User: How does this starting minibinder sit on its target, a putative Se/S carrier protein-like domain-containing protein from the Terrabacteria group?

Target: MPLRKKPACVIAFSSTSAAMAAEACFQERGLPGRIIPLPREISEGCGLSWKADPKDEEALTKALDDAGIAYDRTYLVTI

Binder: GEYSREEVVEAMYELLEKAKENGGDYKKFVEAAGIKDKEVIRAVKVFFREFKKISDEKVEEKLAETMFRFLVEDLGFSPDELKEILKKLLQ

Predicted structure:
């Protein structure tokens, strides 16, 4: 069975500090996903990003907004 | 295992800090860890590069923990295996 790449939500950050703050926030709240190197398809943002299932995007961005943690933007990437 | 997660994360932090202070990079770690996969090497390079951009100690510690978690949980290293690699590099 070939491994099929899937659409993923990738959150890009403007800084590594923001990416680390986001990870801590998500872990504290029990939200899904993990840090990955920024996919090559994304040309802007720091080298670390958050990968999650597309269905979780709204919960993740709301958590960042509520915590005052800045992010660049979200992307839908097949990875 | 012989080493706690905290001990291994501390060693990871020490290696990253040493590389940052002395102008070192990811290549010695990649070699010592026996990492051959190009995508994994890229990921390690990214962690070293991003660590160099940070000046806040708390953020540095968090990134070291994140790198540890990536190596163990995503790449399958054992904490003991990592600690031995790190000890060798920190000599």
């Amino acid at each position: 069975m070939p491994l099929r790449k899937k659409p993923a939500c990738v959150i890009a950050f403007s800084s590594t500090s923001a990416a680390m703050a986001a990870e801590a926030c998500f872990q504290e709240r029990g939200l899904p996903g993990r840090i990955i190197p920024l996919p090559r398809e994304i040309s802007e943002g720091c080298g670390l990003s958050w990968k999650a299932d597309p269905k979780d995007e709204e919960a993740l961005t709301k958590a960042l907004d509520d915590a005052g943690i800045a992010y660049d933007r979200t992307y839908l990437v097949t990875i | 295992g012989e080493y706690s997660r905290e001990e291994v994360v501390e060693a990871m932090y020490e290696l990253l800090e040493k590389a940052k202070e002395n102008g070192g990079d990811y290549k010695k770690f990649v070699e010592a860890a026996g990492i051959k996969d190009k995508e994994v090497i890229r990921a390690v390079k990214v962690f070293f590069r991003e660590f160099k951009k940070i000046s806040d100690e708390k953020v540095e510690e968090k990134l070291a923990e994140t790198m540890f978690r990536f190596l163990v949980e995503d790449l399958g290293f054992s904490p003991d295996e990592l600690k031995e690699i790190l000890k060798k590099l920190l000599q």

Advisor: Every structure and binding effect here is a model's prediction, untested by experiment. The binder docks through helices 3 and 4. On helix 3, Glu39 pairs with target Arg40, Val46 and Phe47 cover target Leu48, and Glu50 hydrogen-bonds to target Thr16 and the Gly47 backbone. Helix 4 surrounds target Met20, while its Lys62 and Asp74 pair with target Glu23 and Arg34, respectively.

User: With that binder as the incumbent, what about lysine 52 to arginine, threonine 66 to isoleucine and leucine 75 to isoleucine?

Advisor: Predicted binding is much weaker. Ile66 still touches target Met20 and Ile35 but lacks the hydroxyl that bonded to target Glu23. The other positions make little or no contact, though no substitution can be blamed alone.

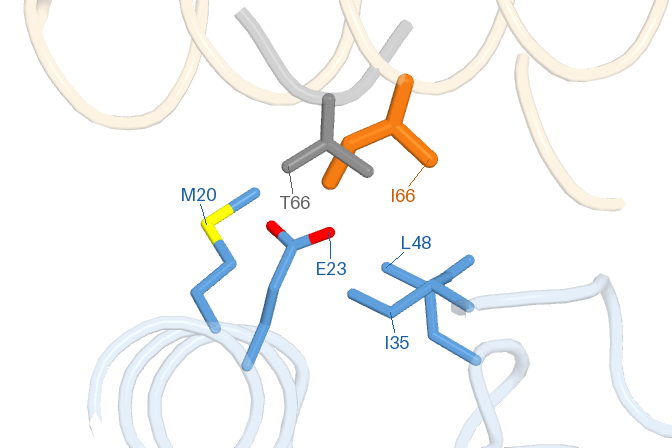
Threonine 66 (gray) to isoleucine (orange), with target Met20, Glu23 and Ile35 (blue). Throughout, dashed lines are the polar contacts of just the one model drawn; the text goes by what most predictions agree on, which may be fewer bonds.

User: Phenylalanine 47 to leucine, arginine 49 to lysine and lysine 62 to valine?

Advisor: A large predicted loss, with no reliable docking. Valine cannot keep Lys62's salt bridge to target Glu23, which may contribute.

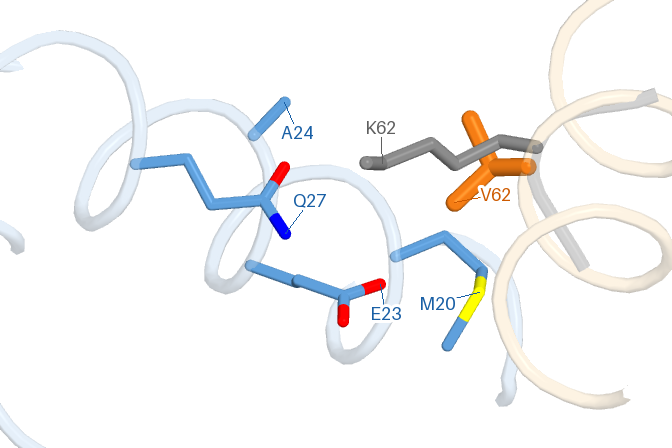
Lysine 62 to valine, overlaid on the earlier pose near target Glu23 and Gln27.

User: Arginine 42 to glutamine, valine 46 to tyrosine and phenylalanine 47 to methionine?

Advisor: This mutant is far inferior by the score, and its placement is uncertain. Bulky tyrosine might crowd target Gly47 and Leu48, where valine fits.

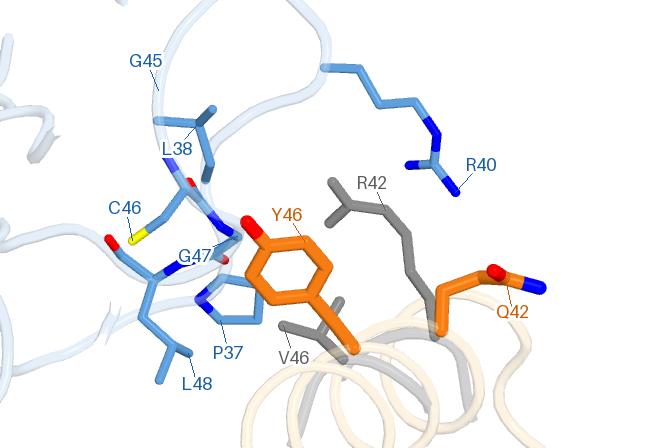
Valine 46 to tyrosine and arginine 42 to glutamine, overlaid on the earlier pose near target Arg40 and Leu48.

User: Valine 46 to asparagine, lysine 62 to histidine and arginine 69 to aspartate?

Advisor: They are predicted to be very damaging, leaving no dependable binding mode. Mostly neutral histidine probably replaces lysine poorly beside target Glu23.

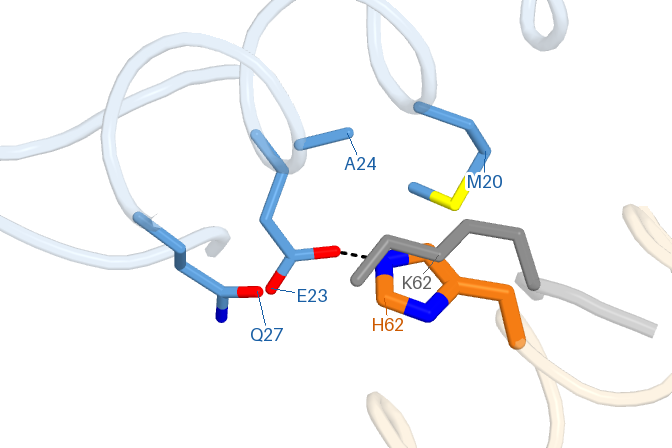
Lysine 62 to histidine, with target Met20 and Glu23.

User: Glutamate 39 to valine, isoleucine 54 to glutamine and phenylalanine 70 to tyrosine?

Advisor: Predicted binding is far weaker. The docking is unresolved, but removing the charge facing target Arg40 and making the loop residue against target Thr16 polar could both hurt.

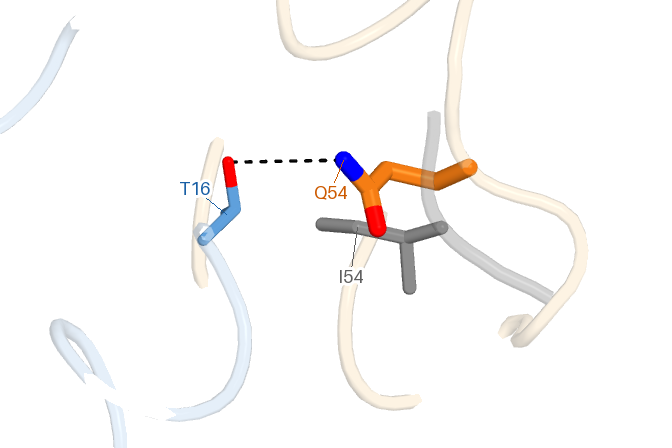
Isoleucine 54 to glutamine, beside target Thr16.

User: Glutamate 50 to leucine, arginine 69 to asparagine and aspartate 74 to glutamate?

Advisor: The predicted loss is large. Glu74 reaches target Lys51 as well as Arg34, but Leu50 cannot hydrogen-bond to target Thr16 or Gly47, which plausibly outweighs the added bridge.

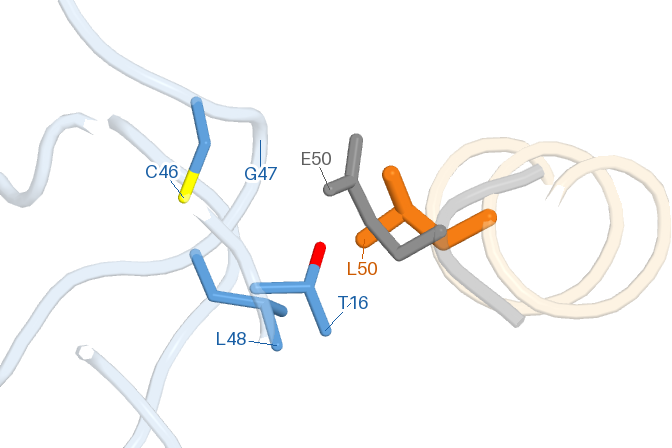
Glutamate 50 to leucine, with target Thr16 and Gly47.

User: Leucine 63 to methionine, threonine 66 to methionine and aspartate 74 to tryptophan?

Advisor: By the score it is far inferior, and no credible complex emerges. Helix 4 gives up polar groups that bonded to target Glu23 and Arg34, a possible cause.

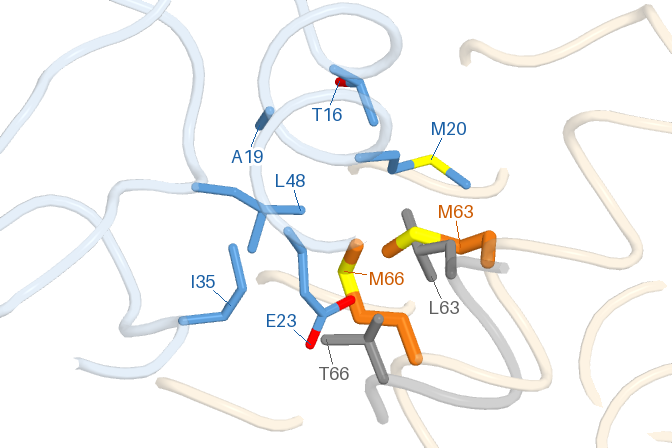
Threonine 66 and leucine 63 to methionine, near target Met20 and Glu23.

User: Arginine 69 to aspartate, aspartate 74 to glutamate and lysine 87 to glutamate?

Advisor: A predicted gain makes this the incumbent. Glu74 keeps the bridge to target Arg34, and Asp69 now grazes that arginine, so extra negative charge may suit it. Position 87, on helix 5, makes no lasting contact.

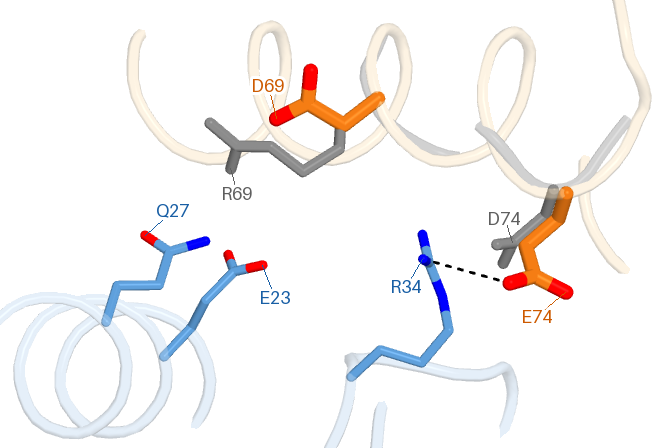
Aspartate 74 to glutamate and arginine 69 to aspartate, with target Glu23 and Arg34.

User: Arginine 42 to lysine, lysine 62 to arginine and glutamate 74 to asparagine?

Advisor: Predicted binding is much weaker. Arg62 still pairs with target Glu23, but Lys42 loses the hydrogen bond to target Leu38's backbone, and neutral Asn74 lets go of target Arg34.

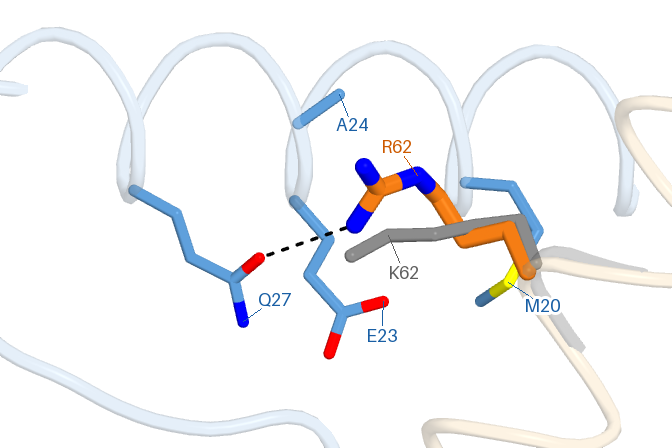
Lysine 62 to arginine, with target Glu23 and Gln27.

User: Phenylalanine 47 to leucine, glutamate 50 to tyrosine and phenylalanine 70 to isoleucine?

Advisor: A large predicted loss, without a trustworthy pose. Smaller side chains may cover target Leu48 and Pro37 less well, and tyrosine may not fit beside target Thr16.

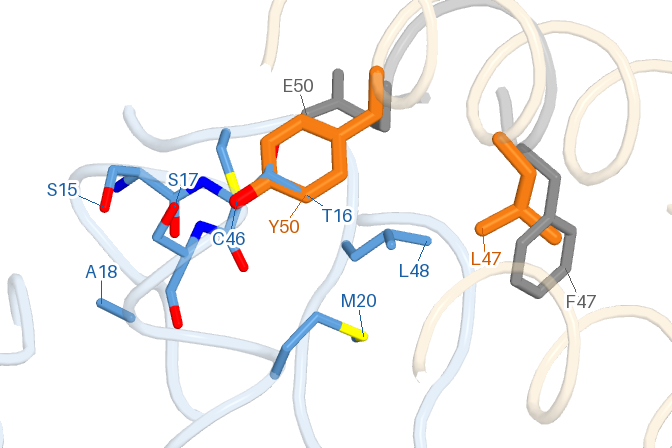
Glutamate 50 to tyrosine and phenylalanine 47 to leucine, overlaid on the earlier pose near target Thr16 and Leu48.

User: Alanine 43 to glutamine, threonine 66 to isoleucine and glutamate 73 to phenylalanine?

Advisor: Together they are predicted to be advantageous, and are kept. Gln43 stays against target Pro37, which binder Phe47 now also reaches. Phe73 trades a salt bridge with target Arg34 for packing. Ile66 also appeared in a losing mutant, so its companions seem to matter.

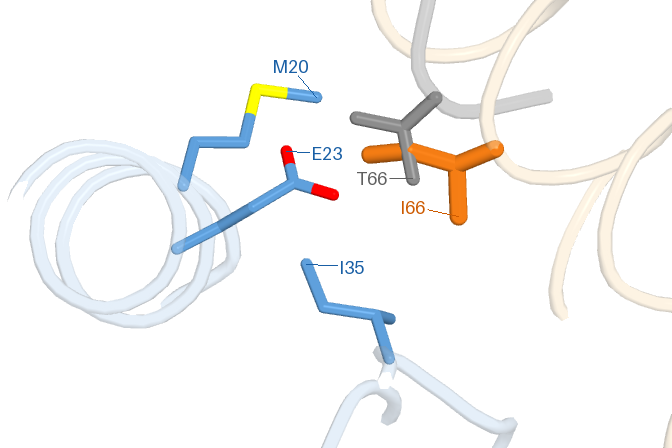
Threonine 66 to isoleucine, among target Met20, Glu23 and Ile35.

User: Glutamate 50 to aspartate, lysine 62 to asparagine and phenylalanine 73 to glutamine?

Advisor: This is far inferior to the incumbent by the score. Asp50 seems too short to bond to target Thr16, and Asn62 loses the bridge to target Glu23. Gln73 still touches target Arg34.

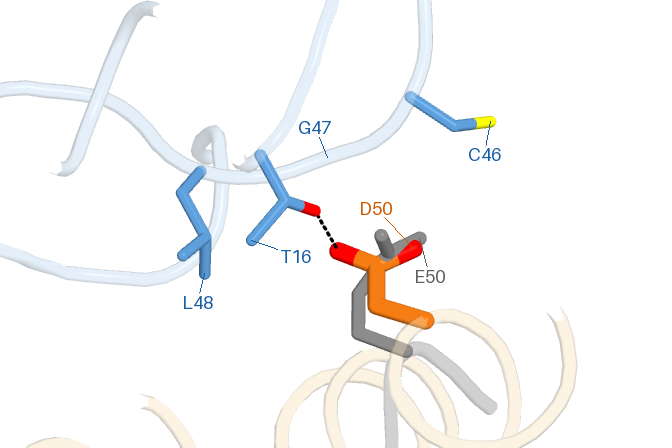
Glutamate 50 to aspartate, near target Thr16 and Gly47.

User: Aspartate 37 to leucine, glutamate 39 to alanine and phenylalanine 70 to leucine?

Advisor: Predicted binding is far weaker, and the docking doubtful. Alanine cannot supply Glu39's bond to target Arg40's backbone, and leucine may cover target Ile36 and Pro37 poorly.

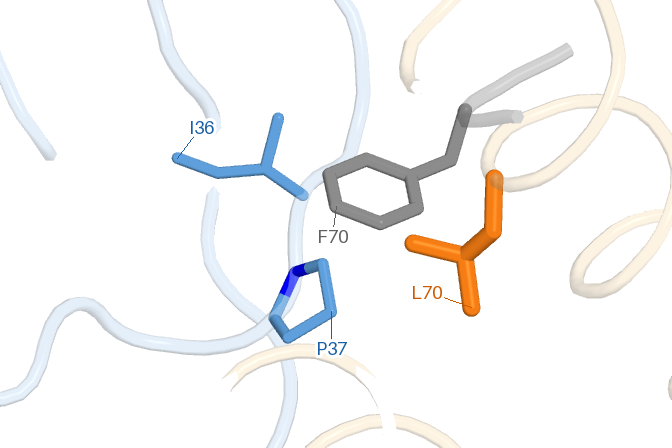
Phenylalanine 70 to leucine, overlaid on the earlier pose beside target Ile36 and Pro37.

User: Glutamine 43 to asparagine, phenylalanine 73 to leucine and leucine 75 to valine?

Advisor: A large predicted loss, which the contacts do not readily explain. Asn43 and Leu73 keep touching target Pro37 and Arg34, respectively, while binder Glu39 swaps its hydrogen bond with target Arg40 for a bridge to target Lys5.

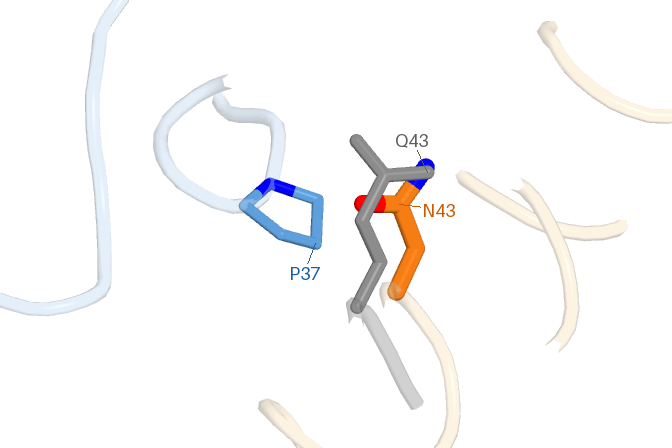
Glutamine 43 to asparagine, beside target Pro37.

User: Glutamate 39 to aspartate, valine 46 to asparagine and phenylalanine 70 to tryptophan?

Advisor: Predicted binding is stronger, so this becomes the incumbent. Asp39 exchanges a backbone hydrogen bond for salt bridges to target Lys5 and Arg40. Asn46 bonds to target Leu38's backbone, which valine's side chain cannot do, and Trp70 keeps covering target Ile36 and Pro37. Any of these could contribute.

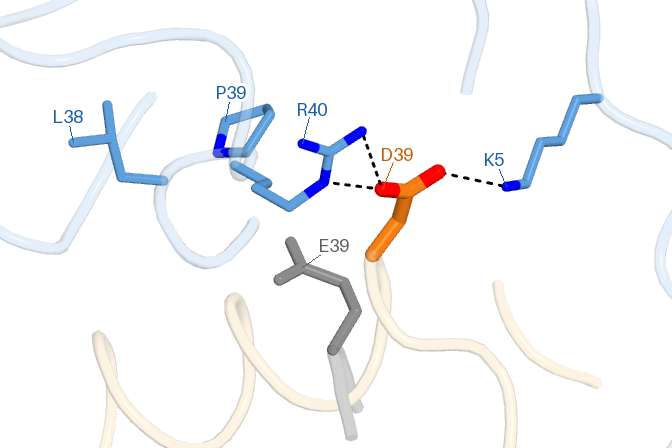
Glutamate 39 to aspartate, with target Lys5 and Arg40.

User: Glycine 24 to isoleucine, phenylalanine 47 to valine and leucine 75 to isoleucine?

Advisor: They are predicted to be damaging. Val47 retains target Pro37 but no longer reaches Leu48, suggesting that size matters here. Neither new isoleucine makes lasting contact.

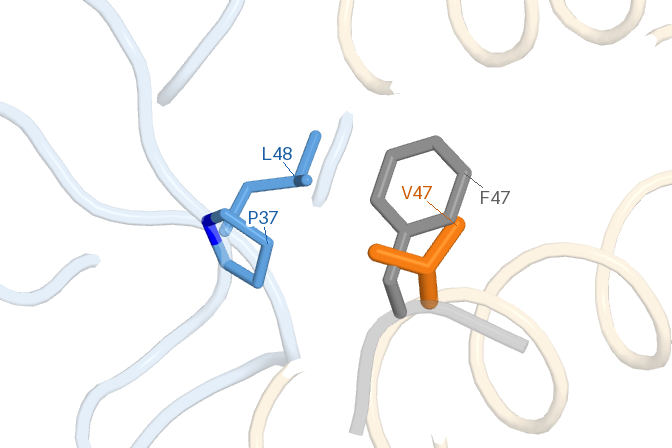
Phenylalanine 47 to valine, with target Pro37 and Leu48.

User: Valine 8 to threonine, glycine 24 to isoleucine and lysine 38 to proline?

Advisor: The result is a predicted loss. Pro38 removes a positive charge near target Arg40, but also most of the packing there. Positions 8, in helix 1, and 24, in a loop, lie off the interface and might affect the fold.

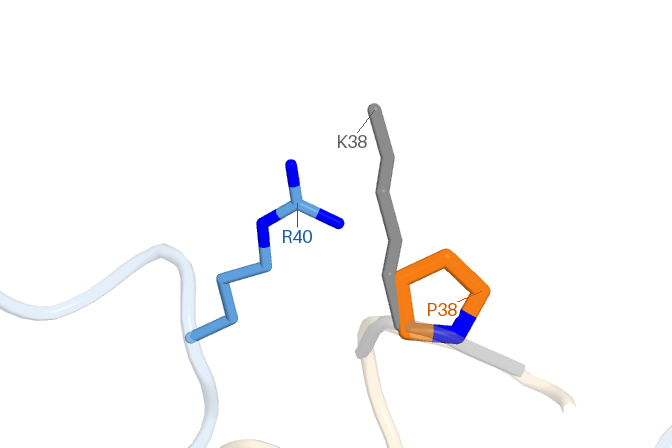
Lysine 38 to proline, beside target Arg40.

User: Which design comes out best, and what does this target want?

Advisor: The incumbent, far superior to the start by the score, carries Asp39, Gln43, Asn46, Ile66, Asp69, Trp70, Phe73, Glu74 and Glu87.

Final binder: GEYSREEVVEAMYELLEKAKENGGDYKKFVEAAGIKDKDVIRQVKNFFREFKKISDEKVEEKLAEIMFDWLVFELGFSPDELKEILEKLLQ

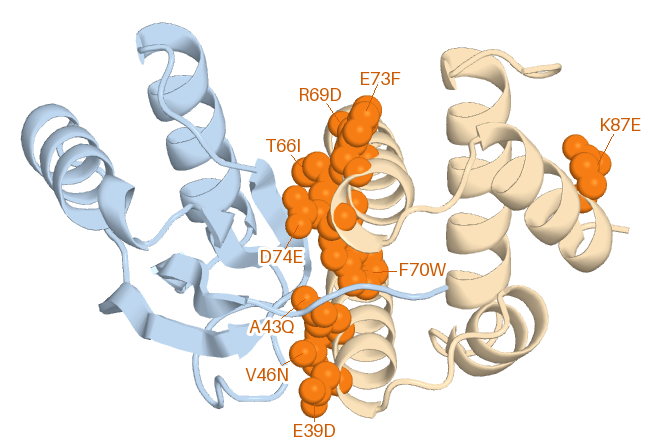
The final complex, with the target pale blue, the binder pale orange and substituted side chains as orange spheres.

Substitutions came in groups, so individual preferences are inferred. The predictions favor acids at binder position 39, facing target Lys5 and Arg40, and at 74, facing target Arg34 and Lys51, with lysine at 62 opposite target Glu23. For hydrogen bonds, they favor Glu50 against target Thr16 and Gly47, and the amides Gln43 and Asn46 against the target backbone at Pro37 and Leu38.

For packing, they favor aromatics at binder 47, 70 and 73, covering target Leu48, Pro37, Ile36 and Arg34, and aliphatic residues at 59, 63 and 66 over target Met20, Leu48 and Ile35. They disfavor shortening or replacing binder Glu50, neutralizing positions 39, 62 or 74, and shrinking those aromatics.